Scientist: The target is NAD(P)H-quinone oxidoreductase subunit O from Thermosynechococcus vestitus: MAIKKGDLVKVVAEKLANSLEALASDHRYPPYLFEGRGEVVDIRGDYAQIKFPVPTPTVWLRLDQLEVAQ

The starting antibody Fv, numbered sequentially along each chain, is: VH: EVQLVQSGAEVKKPGSSVKVSCKASGGTFSNLAISWVRQAPGQGLEWMGGIIIVFDTLNYAQKFQGRVTITADESTSTAYMELSSLRSEDTAVYYCARDVMIFGEFAYLFVSWGQGTLVTVSS VL: NFMLTQPHSVSESPGKTVTISCTRSSGSIRSNFVYWYQQRPGSAPTTVIYRDDERASGVPDRFSGSIDSSSNSASLTISGLKTEDEADYYCQSSDTSVNAAVFGGGTKLTVL

Folding the sequences together gives this model.
Amino acid sequence: MAIKKGDLVKVVAEKLANSLEALASDHRYPPYLFEGRGEVVDIRGDYAQIKFPVPTPTVWLRLDQLEVAQ
Amino acid sequence: EVQLVQSGAEVKKPGSSVKVSCKASGGTFSNLAISWVRQAPGQGLEWMGGIIIVFDTLNYAQKFQGRVTITADESTSTAYMELSSLRSEDTAVYYCARDVMIFGEFAYLFVSWGQGTLVTVSS
Amino acid sequence: NFMLTQPHSVSESPGKTVTISCTRSSGSIRSNFVYWYQQRPGSAPTTVIYRDDERASGVPDRFSGSIDSSSNSASLTISGLKTEDEADYYCQSSDTSVNAAVFGGGTKLTVL
Repeated sequence: MAIKKGDLVKVVAEKLANSLEALASDHRYPPYLFEGRGEVVDIRGDYAQIKFPVPTPTVWLRLDQLEVAQ
Repeated sequence: EVQLVQSGAEVKKPGSSVKVSCKASGGTFSNLAISWVRQAPGQGLEWMGGIIIVFDTLNYAQKFQGRVTITADESTSTAYMELSSLRSEDTAVYYCARDVMIFGEFAYLFVSWGQGTLVTVSS
Repeated sequence: NFMLTQPHSVSESPGKTVTISCTRSSGSIRSNFVYWYQQRPGSAPTTVIYRDDERASGVPDRFSGSIDSSSNSASLTISGLKTEDEADYYCQSSDTSVNAAVFGGGTKLTVL
């Protein structure tokens, strides 16, 4: 249930798209956020730092926008 | 849903400092980014700086660099802005506002505002 | 390092339509989202438009935002003006090159 460091996670597209953050973000999120899984490399408060298997920097996403992937 | 309540009006002498508080409720304080915006009488809005609390990330407008200090106290869910070396042109209403974070960075979209704190600088 | 320029004041009669411009001095108006705030006398600002053209919750559909690349400007349009629309309006964007918020100078709307 609780997301922790080392977990594989995926973005819950509806929760990101319907969030307050979407009011301020670019009209398009990168496709890799929804198509793959990322590894949790750090957690601070309600935020997780996610490394996706792409050559881009990590991103911080809210834990309530993520779910554990098998 | 996040509510911001600021400290009361202040009258200050030139050369002194003022520290305005901004207490947050209705959310998780460490998840917030708080910006400070001032408005001199009859003038427009001017962004001063902000803090991302969970990361202790600070960003100050160039105009105020060296005079403004922004802090947060998680134990009281309160952010602070301190402006030093006050002059008469610092007379203004000072607002705190909730900024939005995108991917852990400031978005500069101010979605809720405190009621404002009038700071009057006079001899 | 850009500025957002708004007219100092605009006025119009109830029931009519007003447009408030917000012109960006350098770089493209499309490089960063434009937000619009309403500030009634004695009150804190409130957001009326997100992301160039999306109305905030509870904002009447007579408020609309738009972007014009050819004039490098954003616009707030208020149709069917009501006396309660009398307020100051600010456009705002971000300058990612210096990591700062940038406000327009503000426009006083008078409804007579």

Colleague: Every structure and outcome here comes from computational prediction, with nothing measured in an assay.

Scientist: The first variant is VH R98F+V100M+F103L, in CDR-H3. VH R98 grazes target L20, VH V100 rests against target L20 and E21, and VH F103 sits among target Y29, L33, V59 and L61. Does this compromise predicted binding relative to the start?

Colleague: Yes, it does, and the model cannot place the binder with confidence. Leucine may fill that largely hydrophobic patch less well than phenylalanine, but any of the three substitutions could be responsible.

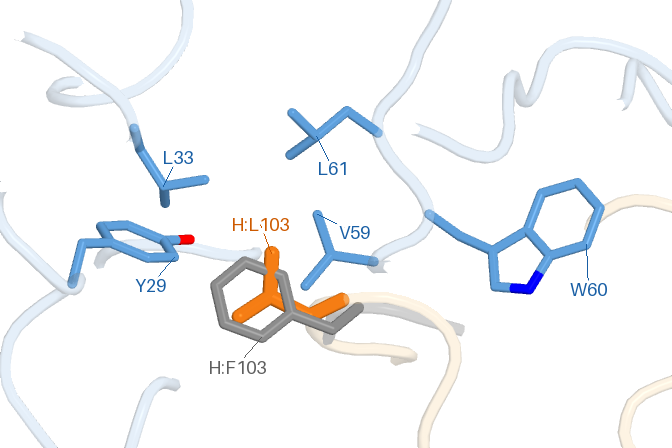
VH F103L near target Y29, L33, V59, W60 and L61, with the old side chain gray, the new one orange and target residues blue. Each close-up shows one of several predicted models, with close polar atoms joined by dashes; some don't hold up in repeat predictions, and the text doesn't count them.

Scientist: VL Y35, in CDR-L1, lightly touches target L23 and A24. What is the expected binding outcome of VL Y35A?

Colleague: Probably diminished binding, with no reliable pose. Such light contacts hardly explain the loss, though the ring may support neighbouring binder loops in a way alanine cannot.

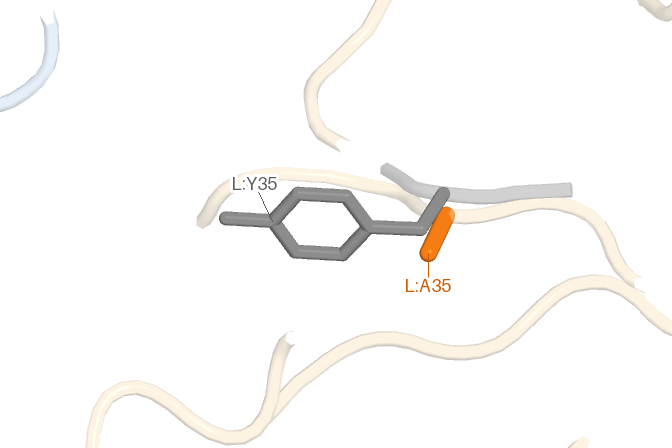
VL Y35A, with the old binder laid onto the new pose and no target residue close enough to draw.

Scientist: In the same loop, VL F33 lies against target A24, S25 and D26. Is VL F33S likely to strengthen binding?

Colleague: Yes, that is the prediction, and this becomes the parent sequence. Serine only brushes those residues, while VL Y35 now settles against target A24 and hydrogen-bonds to its backbone. A small polar side chain may suit this polar stretch at the end of a target helix, letting the tyrosine approach.

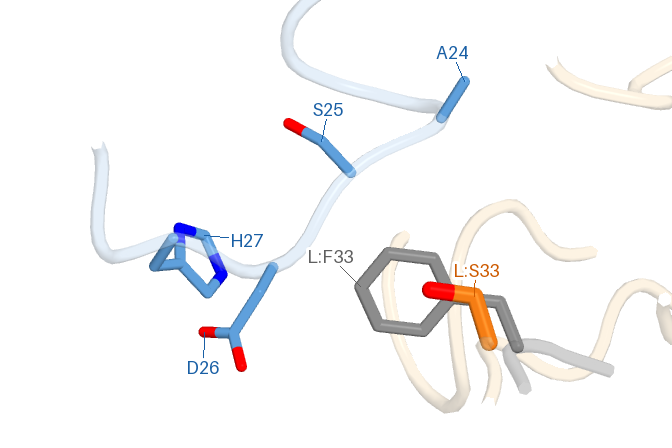
VL F33S beside target A24, S25, D26 and H27.

Scientist: VH F55, in CDR-H2, contacts target R44, Y47 and W60. Does VH F55Y compromise predicted binding relative to the parent sequence?

Colleague: Yes, severely, and no dependable pose emerges. Tyrosine adds only a hydroxyl, so I infer that the site lacks either room or a hydrogen-bond partner for it.

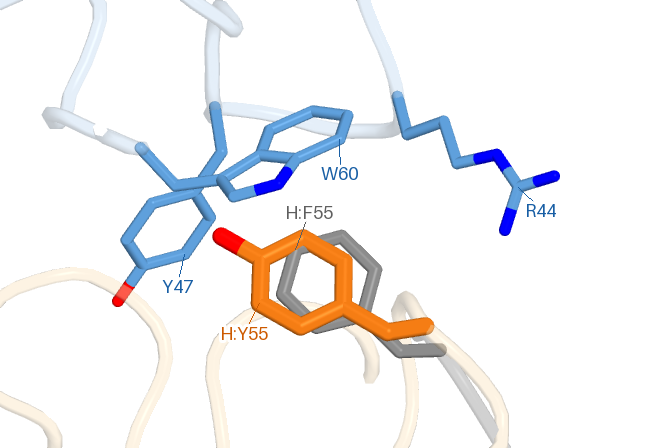
VH F55Y with target R44, Y47 and W60.

Scientist: VH L109, in CDR-H3, leans on target L23 and A24, while VL S33 skims target A24 through D26. What is the expected outcome of VH L109N + VL S33M?

Colleague: Probably weaker binding. VH N109 hydrogen-bonds to the backbone of target A24, VL M33 meets target D26, and VL R51 gains a bond to the backbone of target L23. However, VH I102 and VL Y35 lose their packing against target A24, as does VL Y50 against target L23. The new bonds may not repay that lost nonpolar contact, though neither substitution can be blamed alone.

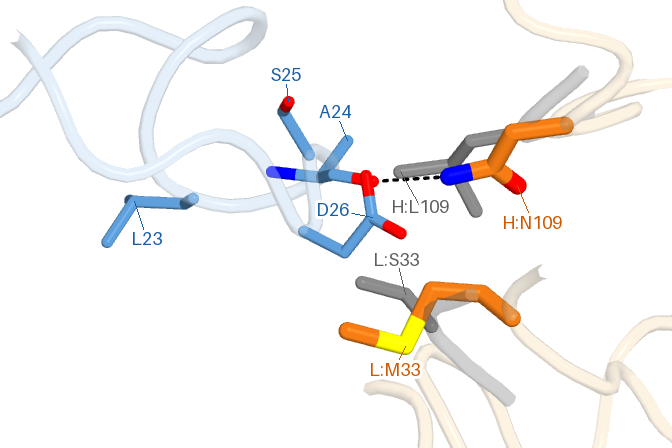
VH L109N + VL S33M around target L23, A24, S25 and D26.

Scientist: VH A107, also in CDR-H3, only just reaches target A24. Is VH A107S likely to strengthen binding?

Colleague: No, it is predicted to be neutral, so the parent sequence stays. Serine makes the same marginal contact, which may be why its hydroxyl matters little. Some packing against target A24 and Y47 disappears elsewhere without evident cost.

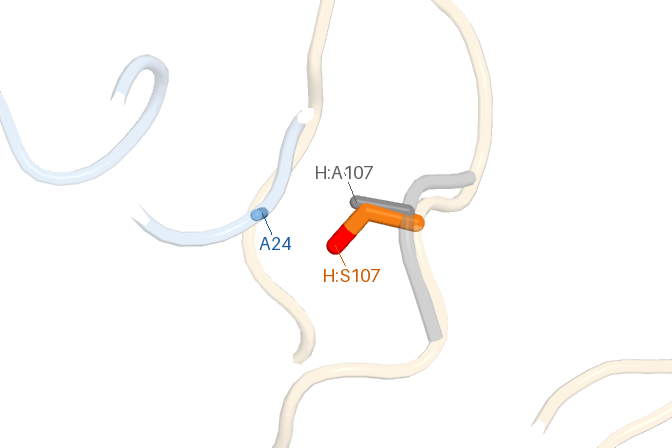
VH A107S next to target A24.

Scientist: VH N31, in CDR-H1, hydrogen-bonds to target D46 and lies against both it and target Y47. Does VH N31D compromise predicted binding?

Colleague: No, it roughly matches the parent sequence, which is retained. Aspartate keeps the packing and forms a salt bridge with target R62, but trades the hydrogen bond for a like charge near target D46. Attraction and repulsion plausibly cancel.

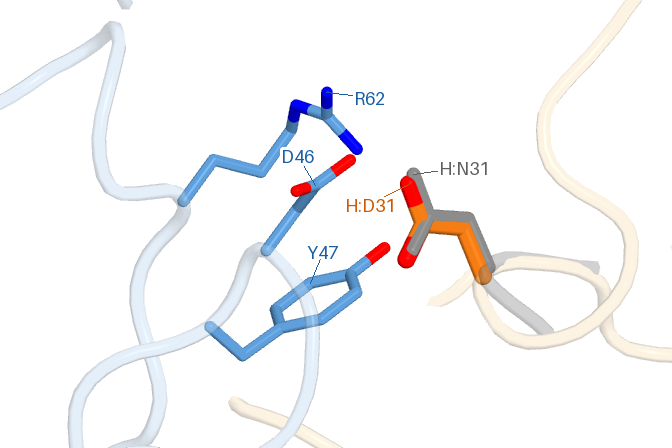
VH N31D among target D46, Y47 and R62.

Scientist: So VH N31 still meets target D46 and Y47, while the framework residue VL Y50 rests on target L23. What is the expected outcome of VH N31Y + VL Y50W?

Colleague: Probably greatly diminished binding. The modelled arrangement is too uncertain to read contacts from. Both side chains grow, so crowding is possible at either site.

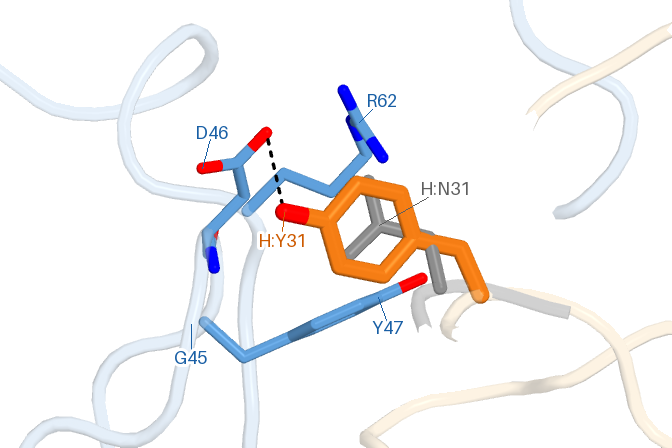
VH N31Y near target G45, D46, Y47 and R62.

Scientist: VH V100 touches target L20, E21 and A24, and VH I102 touches target E21, A24 and S25. Is VH V100K+I102N likely to strengthen binding?

Colleague: No, it is predicted to weaken it sharply, leaving no trustworthy pose. Lysine could in principle pair with target E21, but both substitutions put polar groups where nonpolar side chains cover the target helix. Burying them may be too costly, though their separate effects are unknown.

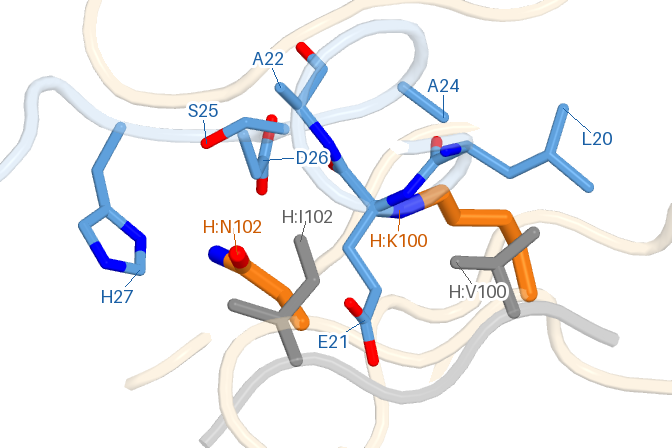
VH V100K+I102N alongside target L20, E21, A24, S25 and their neighbours.

Scientist: Next is VH N31D+V54I+A107S. VH N31 contacts target D46 and Y47, VH V54 in CDR-H2 contacts target R44 and Y47, and VH A107 grazes target A24. Does the combination compromise predicted binding?

Colleague: No, it is a slight improvement, and all three enter the parent sequence. VH D31 again bridges to target R62 near target D46, VH I54 lies against target R44, and VH S107 stays peripheral. Since the other two were neutral singly, isoleucine is the likeliest contributor, perhaps by covering more of the arginine's aliphatic stem, but this variant does not isolate it.

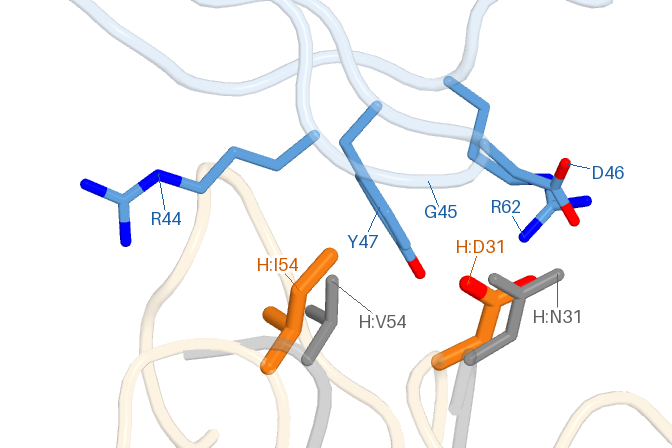
VH N31D+V54I with target R44, G45, D46, Y47 and R62.

Scientist: VH T57, in CDR-H2, has no consistent target contact, and VH I102 now touches target E21 and A24. What is the expected outcome of VH T57S+I102V?

Colleague: Probably improved binding, and both are carried forward. VH S57 still makes no steady contact, and VH V102 keeps only target E21. The contacts do not explain the gain. A smaller nonpolar residue might help CDR-H3 settle, but either substitution could be responsible.

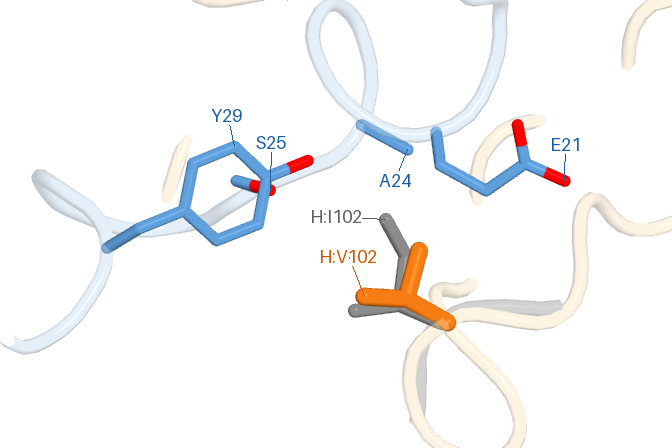
VH I102V near target E21, A24, S25 and Y29.

Scientist: VH F55 sits against target R44 and W60, VH M101 in CDR-H3 against target Y47, and VL Y50 against target L23. Is VH F55Y+M101Q + VL Y50E likely to strengthen binding?

Colleague: No, predicted binding is far weaker, and the binder's placement is unresolved. All three make a packing side chain more polar. VH F55Y was very damaging alone and might suffice here, so the other two cannot be judged.

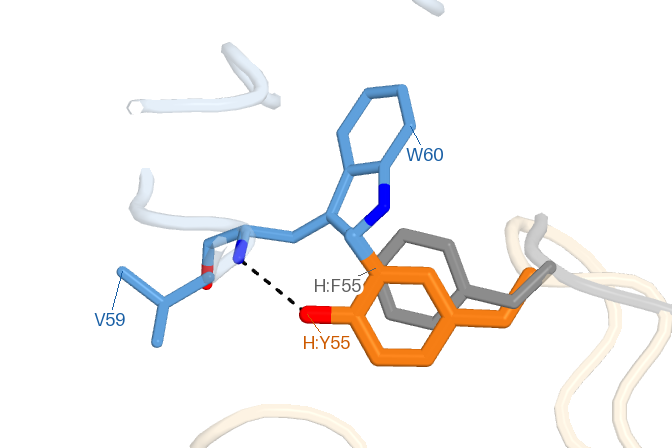
VH F55Y near target V59 and W60, with the old binder laid onto the new pose.

Scientist: VH I54 rests on target R44. Does the reversion VH I54V compromise predicted binding relative to the parent sequence?

Colleague: Yes, it does, so isoleucine stays. Valine still reaches target R44, while elsewhere VH V100 loses target E21 and VL S94 gains a hydrogen bond to target D26. This isolates a benefit from isoleucine, whose extra carbon presumably gives a snugger fit.

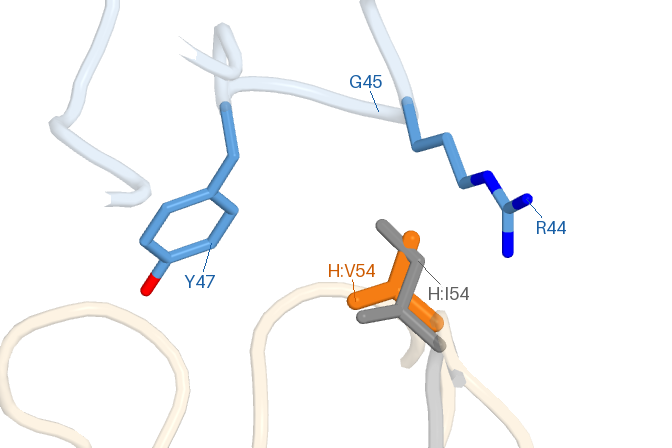
VH I54V beside target R44, G45 and Y47.

Scientist: VH S107 makes only glancing contact with target A24. What is the expected outcome of the reversion VH S107A?

Colleague: Probably unchanged binding, and the parent sequence keeps serine. Alanine touches target A24 just as lightly, and some packing against target E21 and L23 is lost elsewhere. The hydroxyl again seems dispensable.

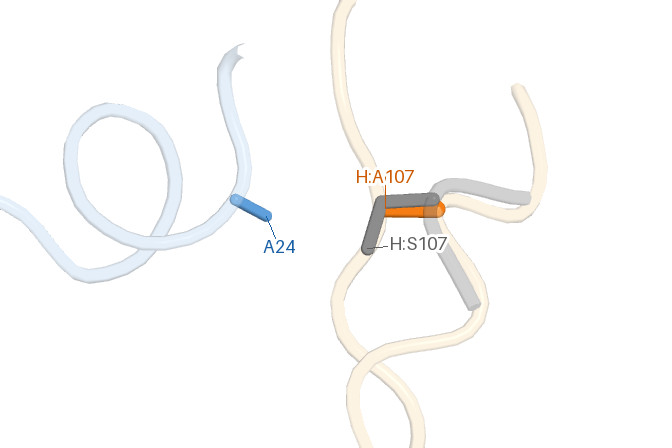
VH S107A next to target A24.

Scientist: Which design is best overall?

Colleague: The one carrying VH N31D+V54I+T57S+I102V+A107S and VL F33S. It is predicted to bind far better than the start, with moderate confidence in the interface. Its sequence is: VH: EVQLVQSGAEVKKPGSSVKVSCKASGGTFSDLAISWVRQAPGQGLEWMGGIIIIFDSLNYAQKFQGRVTITADESTSTAYMELSSLRSEDTAVYYCARDVMVFGEFSYLFVSWGQGTLVTVSS VL: NFMLTQPHSVSESPGKTVTISCTRSSGSIRSNSVYWYQQRPGSAPTTVIYRDDERASGVPDRFSGSIDSSSNSASLTISGLKTEDEADYYCQSSDTSVNAAVFGGGTKLTVL

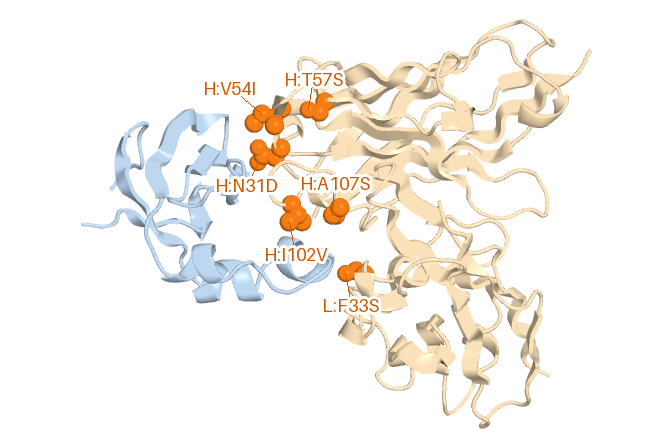
The whole final complex, with the target pale blue, the binder pale orange and side chains that differ from the start as orange spheres.

Scientist: What does this target want from a binder?

Colleague: The predictions favor nonpolar cover for the target helix from L20 to A24, supplied by VH V100, V102, L109 and V111 together with VL Y50. VH F103 fits among target Y29, P30, L33, V59 and L61, and forms a backbone hydrogen bond with target W60, while VH M101 covers target Y47. Around target R44 and W60, the preference is for isoleucine over valine at VH 54 and phenylalanine over tyrosine at VH 55.

At the helix end, they favor a small polar residue at VL 33 and tyrosine at VL 35. VL S33, Y35 and R51 hydrogen-bond to the target backbone at S25, A24 and A22 respectively. VH 31 accepts asparagine or aspartate, and VH 107 alanine or serine.

The clearest things to avoid are a hydroxyl on VH F55, phenylalanine at VL 33 and removal of the VL Y35 ring. Polar replacements in the helix cover, and bulkier rings at VH 31 and VL 50, also look unfavorable, though that evidence comes only from combined substitutions.